The starting design is a 115-residue nanobody that sits against an Activator of Hsp90 ATPase homologue 1/2-like C-terminal domain-containing protein from Actinomycetes. Nothing here is measured in a laboratory: both the structures and the effects of mutations are computed.

Target: MGFPDRIERTVELAQPPATVCTADGLSAWFGDEAEIDLRPGGLGRVAWIGDRSAEIRVARVEEPAVFGFTWQVDGMPEDDPRRTYVEFTLHARDGGTRLTVVESGFAQLPDGQYPATYRSHLEGWARELDELAASLDGS

Starting binder: EVQLVESGGGLVQTGDSLRLSCAASGSTSDIKIVAWFRQAPGKQRELVARVKIGGPPRYADFAKVRFTISRDTAKQTVYLQMSSLRPEDTAVYYCAVGKKYNQYWGQGTQVTVSS

This is the structural model for those sequences.
Amino acid sequence: MGFPDRIERTVELAQPPATVCTADGLSAWFGDEAEIDLRPGGLGRVAWIGDRSAEIRVARVEEPAVFGFTWQVDGMPEDDPRRTYVEFTLHARDGGTRLTVVESGFAQLPDGQYPATYRSHLEGWARELDELAASLDGS
Amino acid sequence: EVQLVESGGGLVQTGDSLRLSCAASGSTSDIKIVAWFRQAPGKQRELVARVKIGGPPRYADFAKVRFTISRDTAKQTVYLQMSSLRPEDTAVYYCAVGKKYNQYWGQGTQVTVSS
């Protein structure tokens, strides 16, 4: 089962890290609706219309440069303890930001769940980050 | 609680336009996102268009050029303007809203596009 354990995607943003990766920034762009207690041990929720919401557990914060959290993987039983880890890393770039998102832990998923879940998250991050970049480029 | 009622569907010809309406009632304050979905017989429900309050609309690829989502907050109504309709657009169209991590759905309105 040589499935990849992680997804990585980088996007260039026209706004500084503090616009993107603060409690207010994340609430503005992350998902369709988001509320996050942005501190280690904090809880949050992110929702997408047409899908169920995700509860997140904040693990790492070096605001506005690093934000790390875990969440339960879609399609697993509600009480399943398996979670993936997501980390946002932001580097300031002359008034803008290079944002890298890494999600890891997919190798723990059962073979029957892995292909659909990995593809869903891969496509989801691509869409989410492209929409964010587009929203920050426009006036 | 939010109640949604879609209207404006019907039978049309290839190339026609239609405007779907979704009237929202009940506790409509704090709606965060509005959307249209569709479901053709034997297929999975799919997103057509969505817009976060205060943000730009986003569209599925098939809808990007031909469809426009809009909202009239004074009337608490969400619209889907559809143009250049094709037989593959035949589906039940559903309005949906998101509020405080809950989702509310209409019963749907049928759109049938004949060749």

Numbering runs sequentially along each chain and follows no antibody scheme. Binder I33, A35, F37 and A96 gather around target I49, a hydrophobic loop residue, while binder Q103 hydrogen-bonds to that loop's backbone. In CDR2, binder R50 forms salt bridges with target D32 and E131, and binder K52 and R58 reach nearby backbone atoms. In CDR3, binder K100 and Y101 make backbone hydrogen bonds to target E33, which lies in a strand.

Each variant is built on, and compared with, the best design so far, called the working design.

## Variant 1

A96->E/V97->T changes neighbouring CDR3 residues. A96 rests against target I49, which V97 only grazes. With these mutations introduced, predicted affinity falls sharply, and the variant is discarded. The binder no longer has a reliable placement. A likely cause is that glutamate brings charge and bulk to a small site beside a hydrophobic side chain.

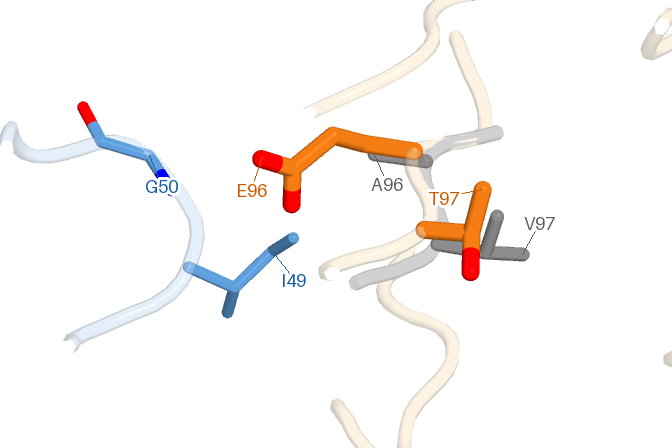
A96->E/V97->T is laid onto the earlier design's pose near target I49 and G50, with old side chains gray, new ones orange and target residues blue. In every panel, a dashed line is a polar contact in that particular model; the discussion ignores those that don't recur across predictions.

## Variant 2

In K52->S/Y101->Q, the original lysine hydrogen-bonds to the backbone of target A28 and G31, and the tyrosine lies across target E33, R45 and A47. If you make these mutations, predicted binding goes down. S52 only brushes target D32, while Q101 keeps the backbone bond to target E33 and hydrogen-bonds to R45. Losing the lysine's reach, the ring's broad surface or both may account for the drop.

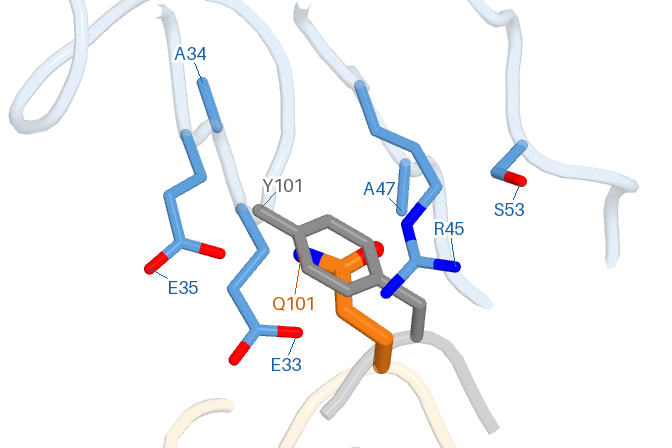
Y101->Q is shown with target E33, E35, R45 and A47.

## Variant 3

K52->R/R58->V replaces CDR2 residues that hydrogen-bond to the target backbone, K52 at A28 and G31, and R58 at E131. Our model suggests that recognition of the target is essentially unaffected, so the working design stays. R52 bonds to the backbone of target S27, A28 and D32, and V58 still touches target E131. Arginine seems able to stand in for lysine, and the bond from R58 appears dispensable.

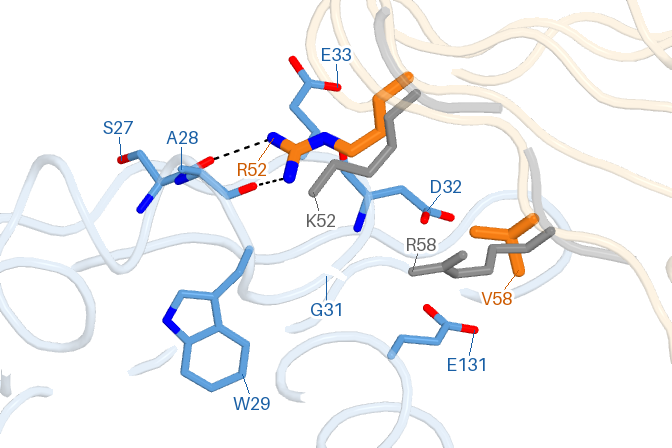
K52->R/R58->V is shown with target S27, A28, G31, D32 and E131.

## Variant 4

R50->Y/A96->S replaces the arginine that bridges target D32 and E131, along with the alanine beside target I49. The predicted verdict on binding: much worsened. No dependable arrangement of the complex emerges. Tyrosine cannot supply a positive charge between the acidic side chains, and serine adds polarity next to isoleucine, so either could contribute.

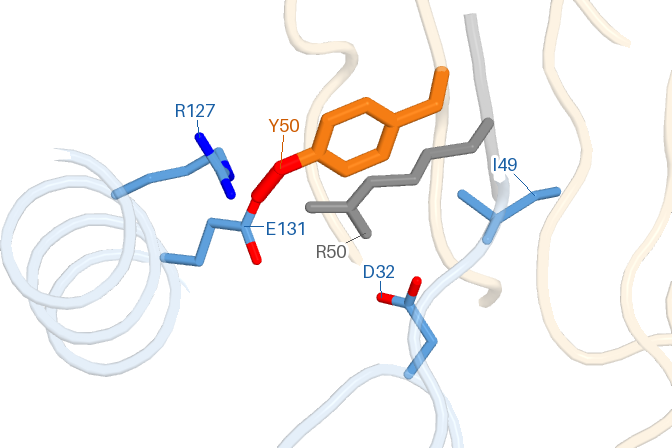
R50->Y is shown with target D32, I49, R127 and E131.

## Variant 5

R50->F/G98->T changes the same partner of target D32 and E131, together with a CDR3 glycine that skims target I49. This variant is expected to bind far more weakly than the working design. Its position on the target is again uncertain. A rigid, uncharged ring probably suits the acidic site poorly, although the threonine's effect cannot be separated out.

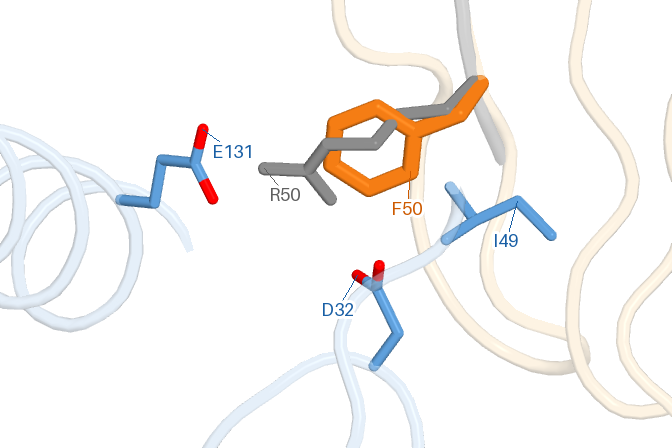
R50->F is laid onto the earlier design's pose near target D32, I49 and E131.

## Variant 6

R50->H/Y101->E exchanges the salt-bridging arginine and the tyrosine covering target E33, R45 and A47. The prediction: a worse binder. H50 hydrogen-bonds to target D32 but forms no salt bridge, and E101 hardly meets target R45. Histidine may preserve part of the arginine's role, while glutamate gives up the ring's packing and may be repelled by target E33 and E35.

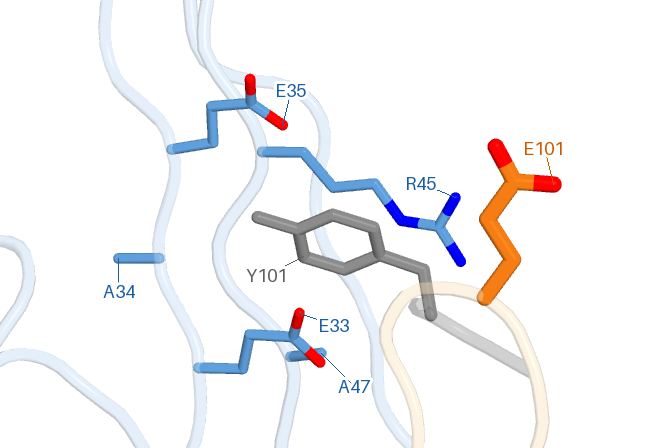
Y101->E is shown with target E33, E35, R45 and A47.

## Variant 7

R50->N/K100->V alters the arginine between target D32 and E131 and a lysine whose backbone bonds to target E33. With this pair introduced, computed affinity falls. N50 makes only glancing contact with target D32 and I49. V100 settles against target E33, A34, E35 and R45, but binder Y101 loses its hold on target E33 and E35. Binder R58 picks up a salt bridge to target D32, yet the gains apparently do not repay the losses.

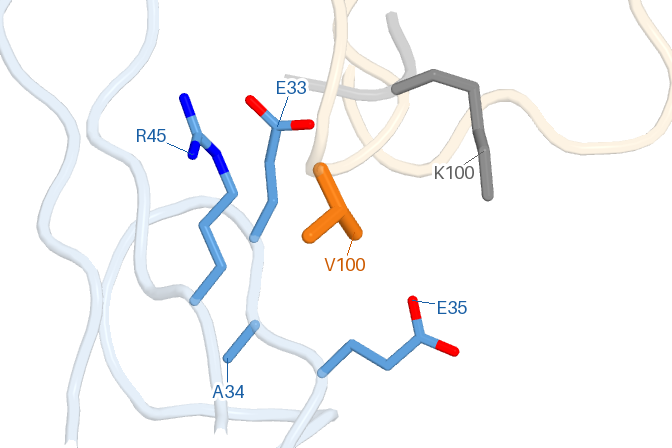
K100->V is shown with target E33, A34, E35 and R45.

## Variant 8

I33->V/V97->T trims a CDR1 residue that touches target D32 and I49, and changes a valine at the fringe of target I49. If you make these mutations, modelled binding stays put, and neither is kept. Contacts at both positions are unchanged. Because T97 is tolerated here, A96->E becomes the likelier cause of the loss in variant 1.

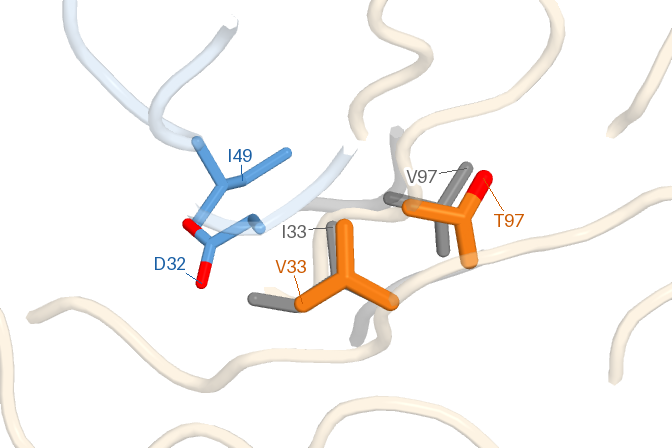
I33->V/V97->T is shown with target D32 and I49.

## Variant 9

K52->Y/K99->R replaces the lysine bonded to target A28 and G31 and another that scarcely reaches target E33. Our model suggests that this greatly hinders recognition of the target. The binder cannot be placed with confidence. Since K99->R is conservative and peripheral, suspicion falls on the tyrosine, whose ring may not fit where a slender, flexible side chain reaches the target backbone.

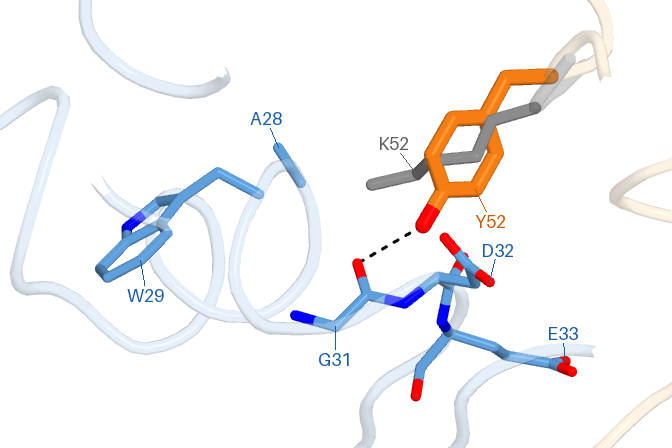
K52->Y is shown with target A28, G31 and D32.

## Variant 10

In K32->R/Q103->Y, the original lysine leans on target E33, and the glutamine hydrogen-bonds to the backbone of target W48, G50 and D51. The predicted verdict on binding: worsened. R32 still touches target E33, and Y103 meets target I49 without bonding to the loop. Extra bulk at either position may be unwelcome, and the lost hydrogen bonds need not be the cause.

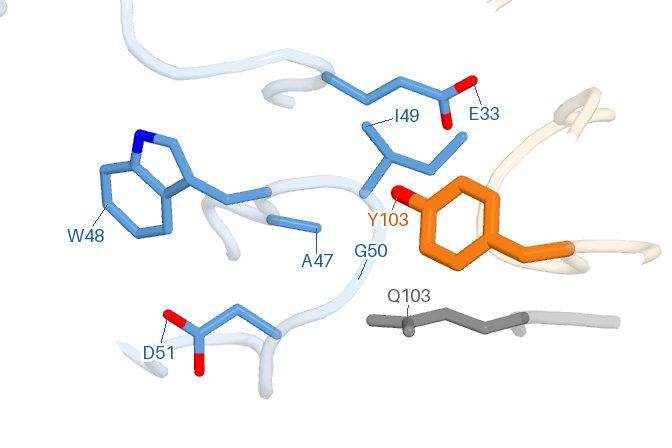
Q103->Y is shown with target W48, I49, G50 and D51.

## Variant 11

K32->A/K100->N replaces lysines beside target E33, the first resting on it and the second bonding to it through the backbone. This variant is expected to bind more strongly, and it becomes the working design. A32 and N100 keep the same contacts, while binder R58 loses its packing against target E131, so the contacts do not explain the gain. Evidently, being near a glutamate does not guarantee that a lysine is useful.

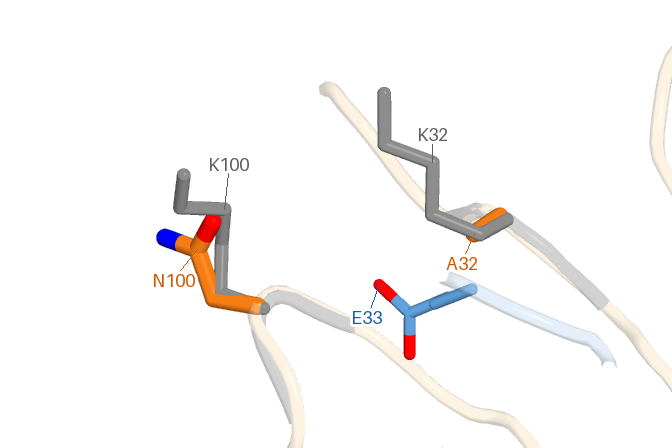
K32->A/K100->N is shown with target E33.

## Variant 12

Y101->F/Q103->N removes the hydroxyl from the ring lying on target E33, A34, R45 and A47, and shortens the glutamine bonded to the target loop. The prediction: no real change in binding, so the working design stands. F101 covers much the same patch, and N103 touches target I49 but lacks the loop hydrogen bonds. Neither the hydroxyl nor those bonds appear essential, though opposing effects could cancel.

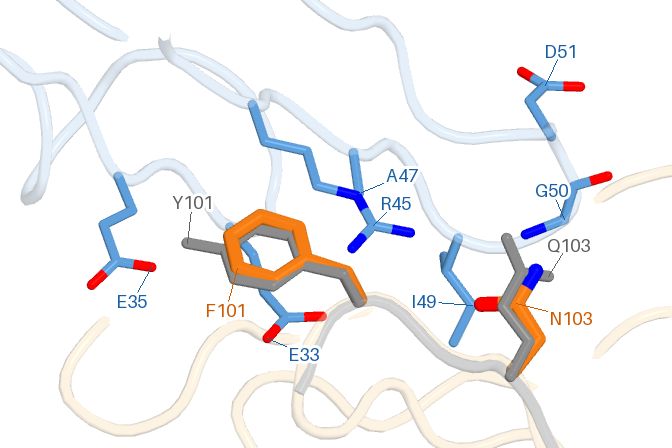
Y101->F/Q103->N is shown with target E33, R45, A47, I49 and G50.

## Variant 13

Y101->N/Q103->S puts small polar residues in place of the ring on the target strands and the glutamine bonded to target W48, G50 and D51. With these introduced, predicted affinity falls steeply. N101 retains only contact with target R45, and S103 just grazes target I49 and G50. Set beside variant 12, this points to the missing ring, although serine may also be too short.

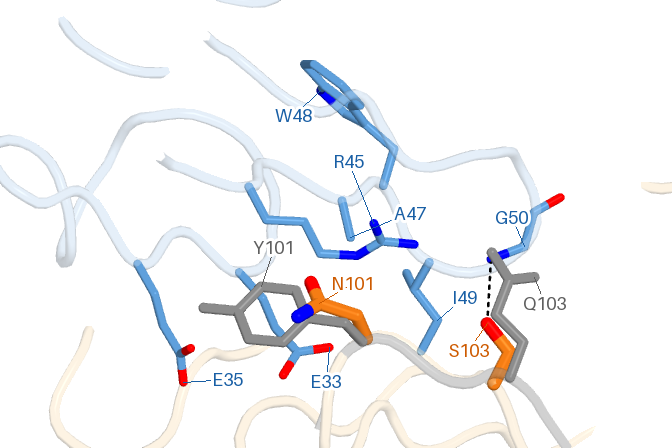
Y101->N/Q103->S is shown with target E33, R45, A47, I49 and G50.

## Variant 14

P56->G/Y101->F changes a CDR2 proline with no consistent target contact and the tyrosine spanning target E33, A34, R45 and A47. If you make these mutations, computed binding stays about level, and they are not carried forward. G56 does not engage the target either. F101 keeps the backbone bond to target E33 and extends its packing to target E35 and V46, again suggesting that the ring matters more than its hydroxyl.

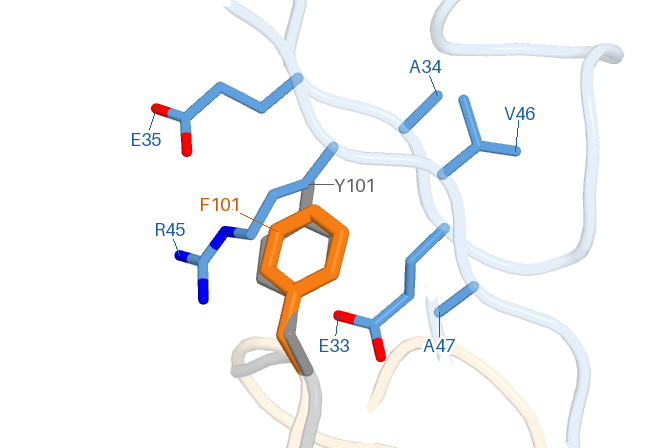
Y101->F is shown with target E33, E35, R45, V46 and A47.

## Variant 15

I33->A/G98->L shrinks the CDR1 residue on target D32 and I49 and adds a side chain where glycine only skims target E33 and I49. Our model suggests that this enhances recognition of the target, and the variant becomes the working design. L98 nestles against target D32, A47 and I49, and A33 keeps its contacts, although binder F37 loses touch with target I49. Leucine probably fills unused hydrophobic space, perhaps with room supplied by the smaller alanine, but neither mutation is tested alone.

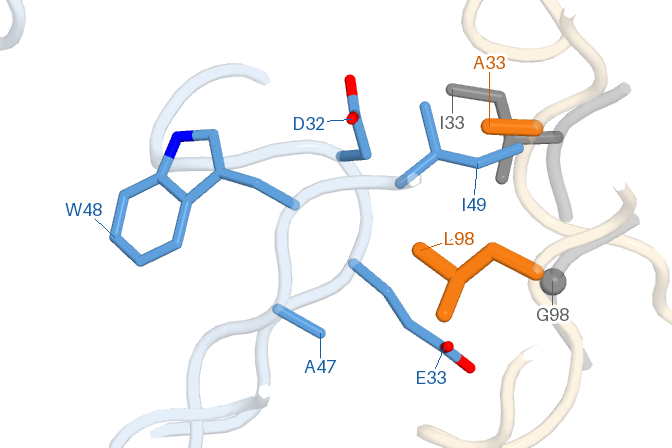
I33->A/G98->L is shown with target D32, A47 and I49.

## Variant 16

K52->Q/Y101->K replaces the lysine bonded to target A28 and G31 and the ring across target E33, A34, R45 and A47. The predicted verdict on binding: greatly worsened. Q52 bonds to the backbone of target S27 and D32, and K101 forms salt bridges with target E33 and E35, while binder A33 and R50 lose contact with target I49. The new ion pairs may be a poor exchange for aromatic packing, and removing the charge at position 52 may add to the cost.

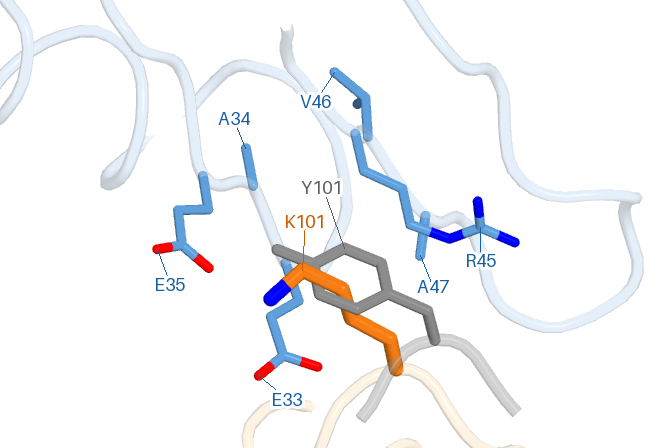
Y101->K is shown with target E33, E35, R45 and A47.

## Variant 17

Y101->F/Q103->N returns, now alongside binder A33 and L98. The tyrosine still covers the target strands, and the glutamine bonds to target W48, G50 and D51. This variant is expected to bind on a par with the working design, which is retained. F101 spreads over the strand patch and reaches target S53, while N103 bonds to the backbone of target G50 and D51. Keeping a ring and an amide seems sufficient.

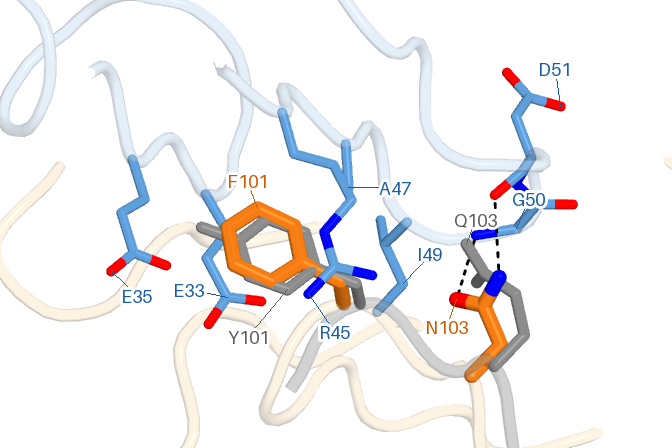
Y101->F/Q103->N is shown with target E33, R45, A47, G50 and D51.

## Variant 18

A32->I/Y101->I substitutes isoleucine for the alanine touching target E33 and the tyrosine on target E33, A34, R45 and A47. The prediction: a far worse binder. I32 still meets target E33. I101 touches only target E33 and R45, and the tyrosine's hydrogen bonds are gone. A branched aliphatic side chain probably cannot replace a flat ring, although added bulk at position 32 could contribute.

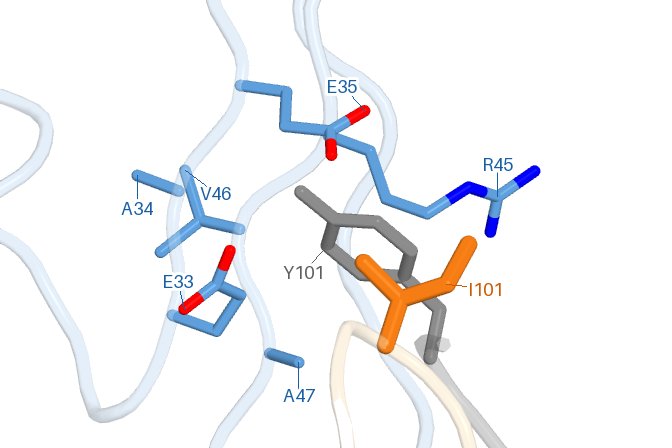
Y101->I is shown with target E33, A34, R45 and A47.

## The final design

The best design overall is variant 15, which carries K32->A/I33->A/G98->L/K100->N. It is predicted to bind far better than the starting design, and its interface is modelled with confidence.

Final binder: EVQLVESGGGLVQTGDSLRLSCAASGSTSDIAAVAWFRQAPGKQRELVARVKIGGPPRYADFAKVRFTISRDTAKQTVYLQMSSLRPEDTAVYYCAVLKNYNQYWGQGTQVTVSS

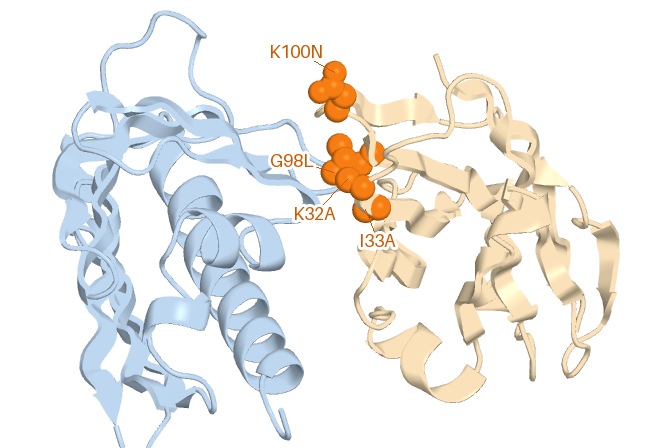
The final complex is shown with the target pale blue, the binder pale orange and the side chains that differ from the start as orange spheres.

## What this target wants

The predictions favour a hydrophobic cradle for target I49, with alanines at binder positions 33, 35 and 96 and leucine at 98. They also favour an aromatic ring at binder position 101, either tyrosine or phenylalanine, lying across target E33, A34, R45 and A47.

In the binder's CDR2, they favour arginine at 50 to pair with target D32 and E131, and lysine or arginine at 52 to reach the backbone around target A28. Glutamine or asparagine suits binder position 103, and alanine at 32 with asparagine at 100 is preferred to the original lysines. Binder positions 56 and 58 appear more forgiving.

Because mutations come in pairs, these single-position preferences remain inferences. With that caution, the predictions argue against replacing binder R50, putting a polar or charged residue at 96, removing the positive charge at 52, or giving up the ring at 101, even in exchange for new salt bridges.